Designing a nanobody against an FeS cluster biogenesis protein

The target is an FeS cluster biogenesis domain-containing protein from unclassified Rickettsiales: MTAIVQLTETAKEHMATMLKEHDKPAIRLGLKGGGCAGFKYEWSLEDEIRSDDEQIKVDGGLFVVDPASVMYLLGTTIDYKKEVFGSYFDIKSPNATSSCGCGESVGF

The starting nanobody, numbered sequentially, is: QVQLVESGGGSVQAGGSLRLSCAASGQISNIVAIGWFRQAPGKEREGVAALNKDSGRTYYADSVKGRFTVSLDNAKNTVYLQMNSLKPEDTALYYCAALLPIEYSGYLNTLKWYWGQGTQVTVSA

Backbone model:
């Protein structure tokens, strides 16, 4: 069974840590227009889970994506990287056609 | 590994309707998701509607929600996009796309989009 959005084990572990540290039931990834590549990723911690969200279980809660954002995240793999200069979620999308240096902005 | 053939594009006046079809053949049993994208001249390609083959859940861009409906006919291996209340801003080249694994590494699959050639939809004011 292949999920339409895939999480690495390191990503799941970090999501679980964030949910526990902030005492939240869910972590959300969404896309917002207006970045330099047309869209940018937005991460949030949520008290509210919608029934139409794409939901992936992690320890201590859920990783969720709203229905409109799923369109742009189909086939992505989300990893968590710990590097000397910082730690971050690394989002690899087969649909992305561009990105910019302003962080999580992508084009399709 | 999969072939996608779109049809049903054309010209229509604002307020009209069109139904796009996408016939899939080949390794269709492996499709994870299938849907529709569009690209207007000078704009980036954007997702329009998709269907998760496993769950049957459907997803829509906000700009088309309530006007467009994606559906699947398993007997014909054909996905449809019903487009109602069309607007000039819906004018674009519409692509059918299917998401499938191409390699298996034992813990994550490498996924690839397979694209149709596109079908033009033109909506005049």
């Amino acid at each position: 069974m292949t999920a339409i959005v895939q999480l690495t084990e390191t990503a799941k572990e970090h999501m679980a840590t964030m949910l526990k540290e902030h005492d939240k039931p869910a972590i959300r990834l969404g896309l917002k227009g207006g970045g330099c590549a047309g869209f940018k990723y937005e991460w949030s911690l949520e008290d509210e889970i919608r029934s139409d969200d794409e939901q992936i279980k992690v320890d201590g809660g859920l990783f969720v994506v709203d229905p409109a954002s799923v369109m742009y995240l189909l086939g992505t793999t989300i990893d968590y990287k710990k590097e000397v200069f910082g730690s971050y979620f690394d989002i690899k999308s087969p649909n992305a056609t561009s990105s910019c240096g302003c962080g999580e902005s992508v084009g399709f | 590994q999969v072939q996608l053939v779109e049809s049903g594009g054309g010209s229509v006046q604002a307020g009209g309707s069109l139904r796009l079809s996408c016939a899939a053949s080949g390794q269709i049993s492996n499709i994870v998701a299938i849907g529709w994208f569009r690209q207007a001249p000078g704009k980036e390609r954007e997702g329009v509607a998709a269907l998760n083959k496993d769950s049957g859940r459907t997803y829509y861009a906000d700009s088309v929600k309530g006007r467009f409906t994606v559906s699947l006919d398993n007997a014909k291996n054909t996905v449809y996009l019903q487009m109602n209340s069309l607007k000039p801003e819906d004018t674009a080249l519409y692509y059918c796309a299917a998401l499938l694994p191409i390699e298996y590494s034992g813990y994550l699959n490498t996924l690839k989009w397979y694209w149709g050639q596109g079908t033009q939809v033109t909506v005049s004011a």

All structures and binding effects here are computed, and none has been tested by experiment.

Trial 1. How would you describe the impact of L111Y on binding?

Prediction: Positive, most likely. In the binder's CDR3, Leu111 packs against target Thr2 and Gly75. Tyrosine keeps Gly75 and trades Thr2 for Gln6, so a ring with a polar tip may suit this partly polar surface. Elsewhere, binder Phe37 reaches target Asn95, while binder Trp113 loses its hydrogen bond to that residue. The variant becomes the parent sequence.

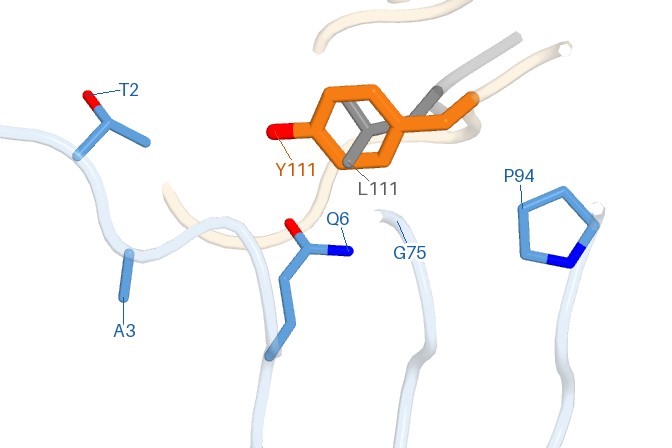
L111Y near target Thr2, Gln6 and Gly75, with the old side chain gray, the new one orange and target residues blue. Each close-up shows one of several predicted models, with close polar atoms joined by dashes; the text follows the consensus of the predictions, so the two can differ.

Trial 2. True or false: the Y59R+L99G+Y111L variant and the parent sequence bind about equally?

Prediction: False; the variant binds far worse, with no reliable pose. In the parent, CDR2 Tyr59 hydrogen-bonds to target Glu54 and lies against Pro67, Val70 and Met71, while CDR3 Leu99 covers target Leu74 and Gly75. Arginine probably suits that nonpolar patch poorly, and glycine has no side chain to pack. Trial 1 is also undone, so the blame cannot be divided.

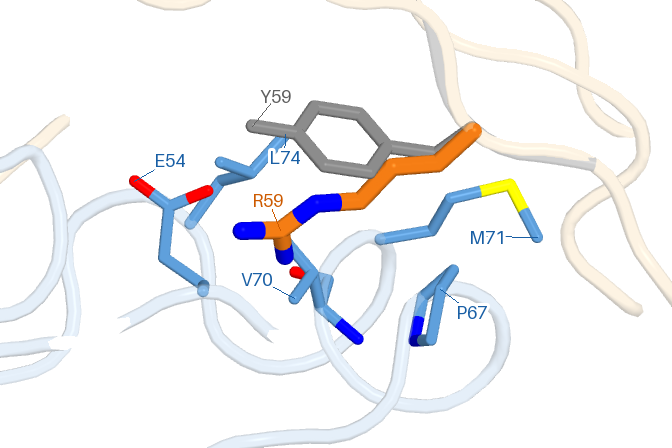
Y59R laid onto the earlier pose, near target Glu54, Pro67, Val70 and Met71.

Trial 3. Is L108T+Y111Q bad news for binding?

Prediction: Yes, very bad news. Both original CDR3 residues rest against target Gln6, and Tyr111 also meets Gly75. The smaller, more polar replacements may offer too little packing surface, though no dependable pose emerges to show this.

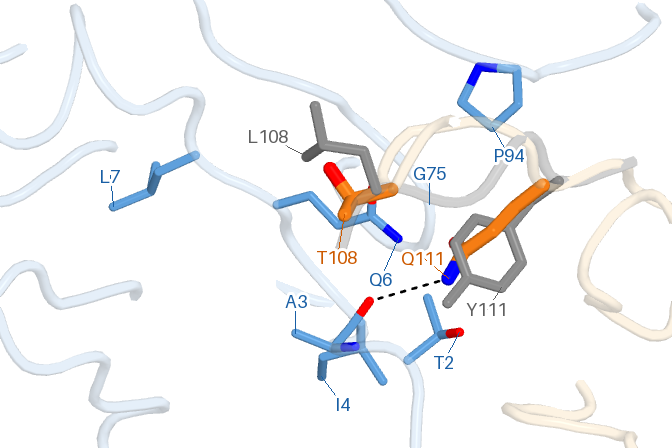
Y111Q and L108T near target Gln6 and Gly75.

Trial 4. Which tag fits D54R+E103S: better, worse or tie?

Prediction: Worse. CDR2 Asp54 only grazes target Thr2, whereas arginine packs against it. CDR3 position 103 makes no lasting contact before or after. The contacts do not explain the loss, although both substitutions make the binder more positive.

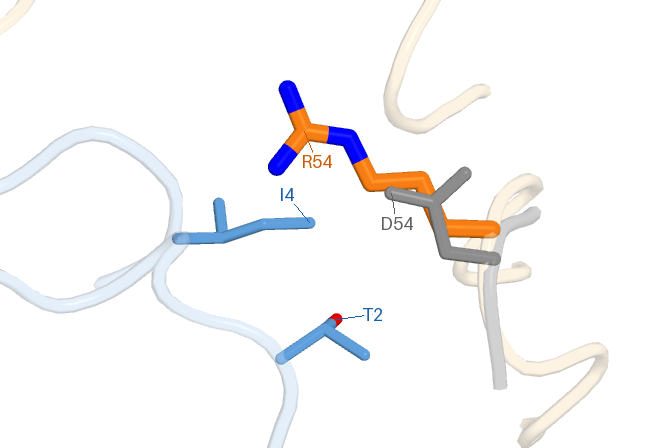
D54R near target Thr2 and Ile4.

Trial 5. Is Y59N+Y107D+Y111G a gain-of-affinity change?

Prediction: No, it sharply reduces affinity, leaving no trustworthy pose. Binder Tyr107, in CDR3, has no stable contact to lose. The likelier cause is removing the rings that cover the target's Pro67, Val70 and Met71 (Tyr59) and its Gln6 and Gly75 (Tyr111).

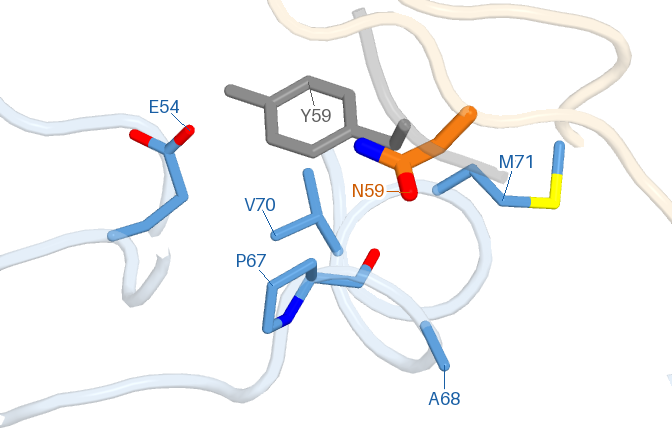
Y59N near target Glu54, Pro67, Val70 and Met71.

Trial 6. What would you expect from N52L+W113I?

Prediction: Weaker binding, likely. CDR2 position 52 touches target Ile4 as either residue. In CDR3, Trp113 spans target Leu74, Pro94 and Asn95, but the smaller isoleucine misses Leu74. Binder Arg57 also loses its hydrogen bonds to the backbone of target Asp52 and Asp53. Either loss could matter.

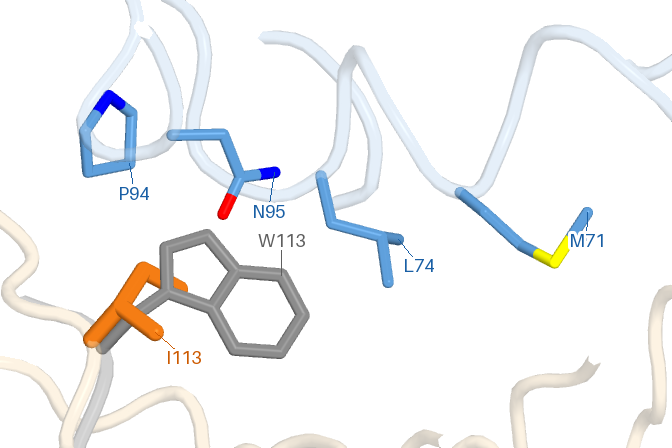
W113I near target Leu74, Pro94 and Asn95.

Trial 7. How would you describe the impact of Y59V+Y107S?

Prediction: Strongly negative, most likely, and the pose is unresolved. Since binder Tyr107 has no steady partner, suspicion falls on position 59. Valine is nonpolar but short, and cannot supply tyrosine's hydrogen bond to target Glu54.

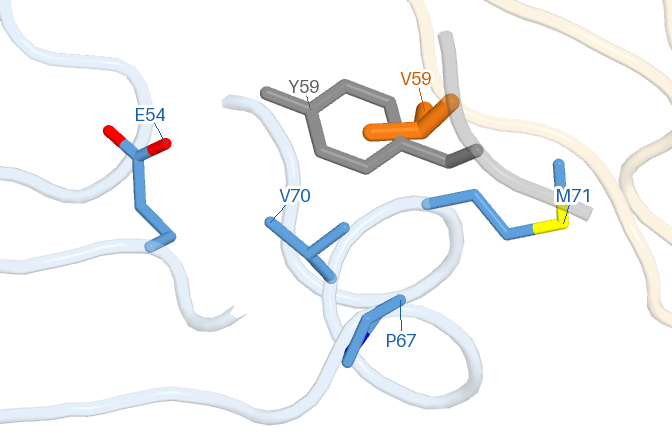
Y59V near target Glu54, Pro67, Val70 and Met71.

Trial 8. True or false: V32I+A50D+R57S leaves binding about the same?

Prediction: False; the variant binds far worse and finds no convincing pose. CDR1 Val32, against target Ile4, changes only mildly. In CDR2, aspartate puts a charge where Ala50 meets the nonpolar target Met71. Serine gives up Arg57's salt bridge to target Glu54 and probably its backbone bonds to Asp52 and Asp53. Both CDR2 substitutions are plausible culprits.

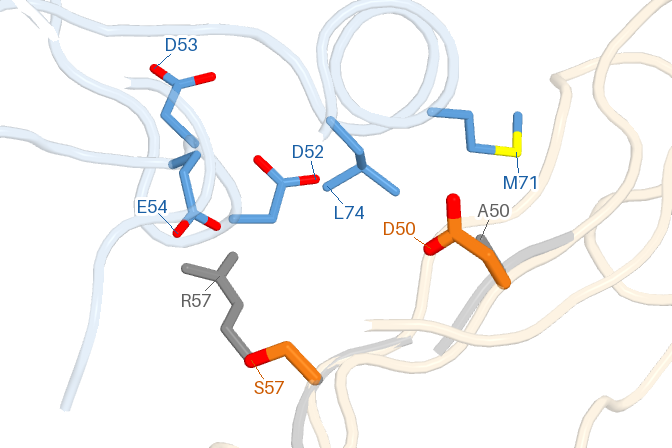
R57S and A50D laid onto the earlier pose, near target Asp52, Asp53, Glu54 and Met71.

Trial 9. Is S55I+Y59W+W113N bad news for binding?

Prediction: Yes, severely so, with no reliable pose. CDR2 Ser55 has no regular contact. Tryptophan at binder position 59 is bulkier than tyrosine and lacks its hydroxyl, while asparagine at 113 removes the broad ring over target Leu74 and Pro94. Either might disrupt the fit.

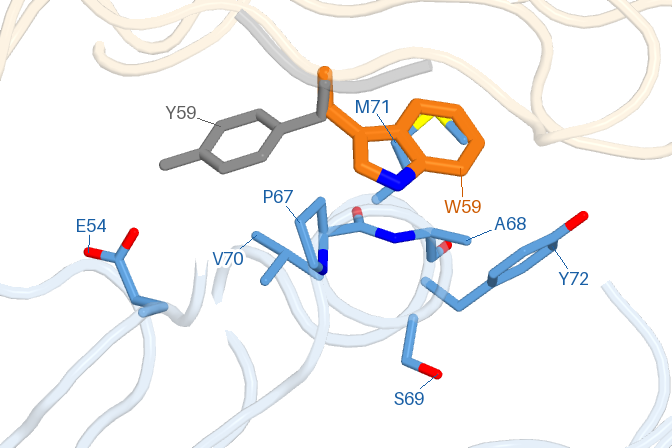
Y59W laid onto the earlier pose, near target Glu54, Pro67, Val70 and Met71.

Trial 10. Which tag fits A50F+Y107H+W113F: better, worse or tie?

Prediction: Better. Binder Phe50 keeps alanine's contact with target Met71 and extends to Leu74. Phe113 retains all of tryptophan's packing partners, and His107 stays unengaged. Framework Phe37 now meets target Tyr72. Fuller coverage of this hydrophobic surface may explain the gain, though no substitution is isolated. All three enter the parent sequence.

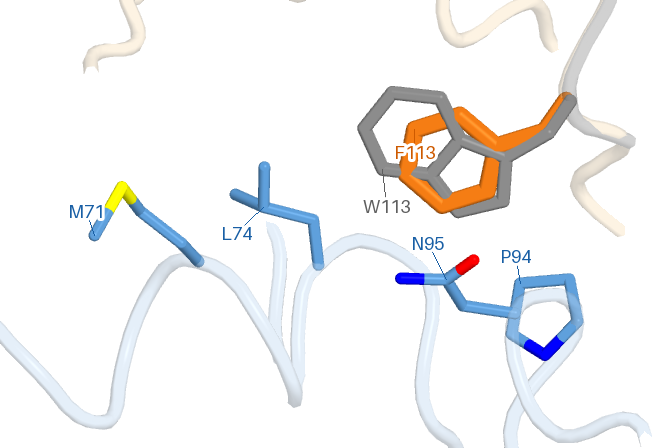
W113F near target Leu74, Pro94 and Asn95.

Trial 11. Is Y59F a gain-of-affinity substitution?

Prediction: No, it reduces affinity. Phenylalanine still packs against target Pro67, Val70 and Met71, but the hydrogen bond to target Glu54 disappears. Only a hydroxyl is removed, which is good evidence that this bond contributes.

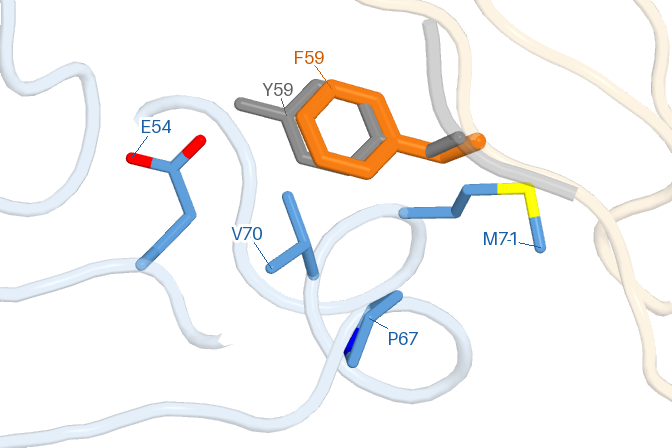
Y59F near target Glu54, Pro67, Val70 and Met71.

Trial 12. What would you expect from D54E+L108T?

Prediction: Much weaker binding, likely. Binder Glu54 merely brushes target Thr2, as aspartate does. Thr108 loses leucine's packing against target Gln6, and binder Trp115 leaves target Asn95. These losses may contribute, but seem modest for so large a drop.

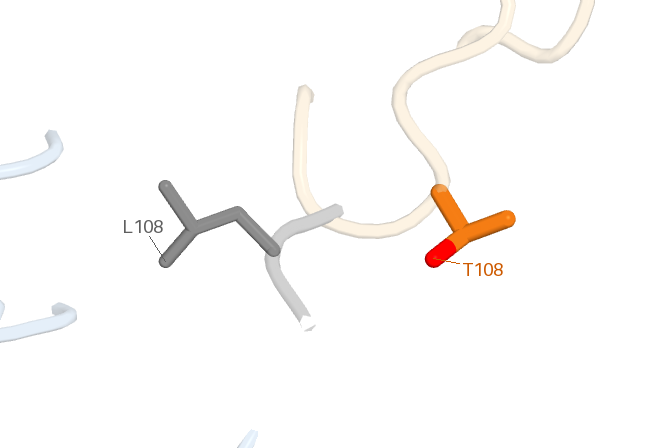
L108T with the old binder laid onto the new pose, and no target residue close enough to draw.

Trial 13. How would you describe the impact of Y111E+F113I?

Prediction: Negative, most likely. Binder Glu111 keeps target Gly75 but loses Gln6, and Ile113 keeps Leu74 and Asn95 but loses Pro94. Both form backbone hydrogen bonds to target Asn95. These apparently cannot offset the missing rings, along with the loss of binder Arg57's salt bridge and Tyr59's contact with target Met71.

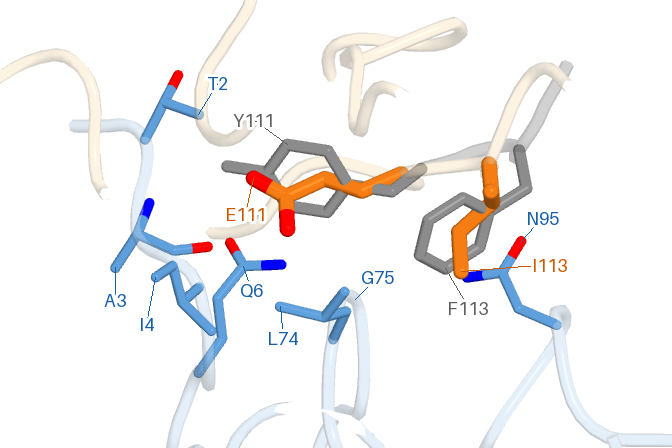
Y111E and F113I near target Gln6, Leu74, Gly75 and Asn95.

Trial 14. True or false: D54E+P101V leaves binding about the same?

Prediction: False; the variant binds better. Where Asp54 hardly reaches the target, binder Glu54 packs against Met1 and Thr2 and hydrogen-bonds to Thr2's side chain and backbone. CDR3 position 101 stays out of contact. Glutamate's extra length may help, but it forms no such bonds in trial 12, so context matters, and Val101 could act through loop shape. Both join the parent sequence.

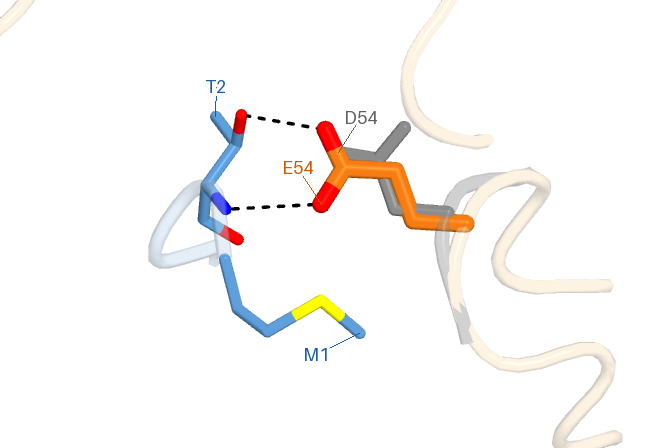
D54E near target Met1 and Thr2.

Trial 15. Is V32L+L108T bad news for binding?

Prediction: No, neither good nor bad. Binder Val32 now touches target Thr2, and the longer leucine adds Ile4. Thr108 keeps target Gln6 but drops Leu108's contact with Thr77. Gain and loss may cancel, and threonine is evidently tolerable in this setting. The parent sequence stays.

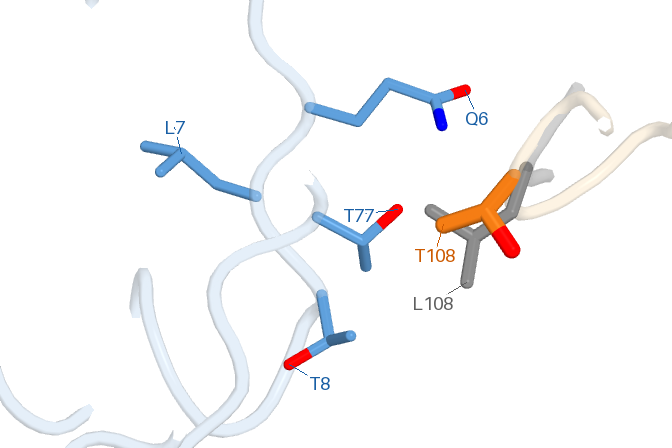
L108T near target Gln6 and Thr77.

Trial 16. Which tag fits V32L+K112E: better, worse or tie?

Prediction: Better. Binder Leu32 again adds target Ile4 to Thr2, this time with Leu108 retained. Binder Tyr104 takes up contact with Thr2 as Tyr111 leaves it. CDR3 position 112 has no persistent contact as either residue, so any benefit of its charge reversal is presumably indirect. The credit cannot be separated, and both pass into the parent sequence.

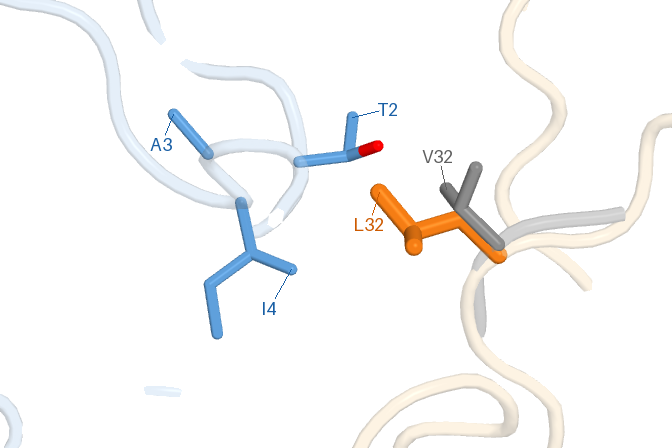
V32L near target Thr2 and Ile4.

Trial 17. Is E54F+Y111T a gain-of-affinity change?

Prediction: No, it greatly reduces affinity. Binder Phe54 loses glutamate's packing and hydrogen bonds with target Thr2. Tyr111 bonds to the backbone of target Ala3 and packs against Gln6 and Gly75, whereas threonine only skims Gly75. Binder Arg57's salt bridge also goes. Together these losses probably loosen the hold on the target's N-terminal stretch.

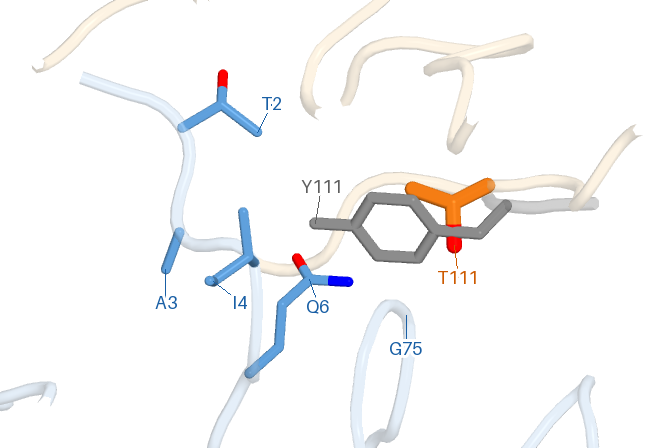
Y111T near target Ala3, Gln6 and Gly75.

The best design comes from trial 16 and carries V32L+A50F+D54E+P101V+Y107H+L111Y+K112E+W113F. It has a confidently modeled interface and is predicted to bind far better than the starting nanobody.

Its sequence is: QVQLVESGGGSVQAGGSLRLSCAASGQISNILAIGWFRQAPGKEREGVAFLNKESGRTYYADSVKGRFTVSLDNAKNTVYLQMNSLKPEDTALYYCAALLVIEYSGHLNTYEFYWGQGTQVTVSA

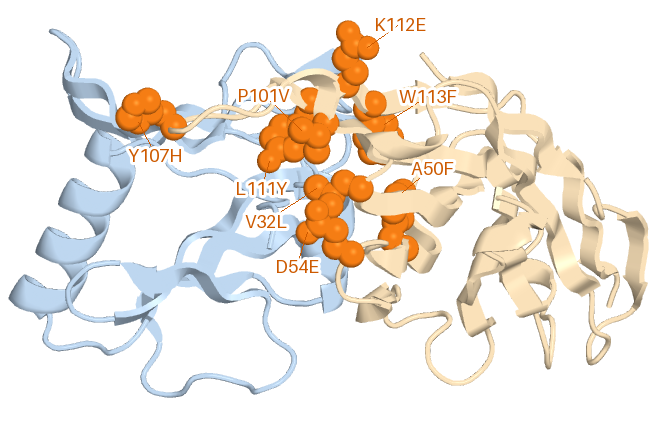
The final complex, with the target pale blue, the binder pale orange and side chains that differ from the start as orange spheres.

Against the target's largely hydrophobic surface from Pro67 to Gly75, together with Pro94, the predictions favor aromatic and nonpolar binder residues: Phe37, Phe50, Tyr59, Leu99 and Phe113. At the acidic stretch from target Asp52 to Glu54, they favor the long, positive Arg57 and the hydroxyl of Tyr59. Along the target's N-terminal residues, they favor Leu32 and Leu108 for packing, glutamate at binder position 54 for hydrogen bonds, and tyrosine at 111 for both.

The best-isolated preferences are the tyrosines at binder positions 59 and 111, since the other evidence comes from combined substitutions. The predictions argue against replacing either tyrosine, dropping the aromatic ring at 113, placing a charge against target Met71, shortening Arg57 or Leu99, or putting arginine or phenylalanine at binder position 54.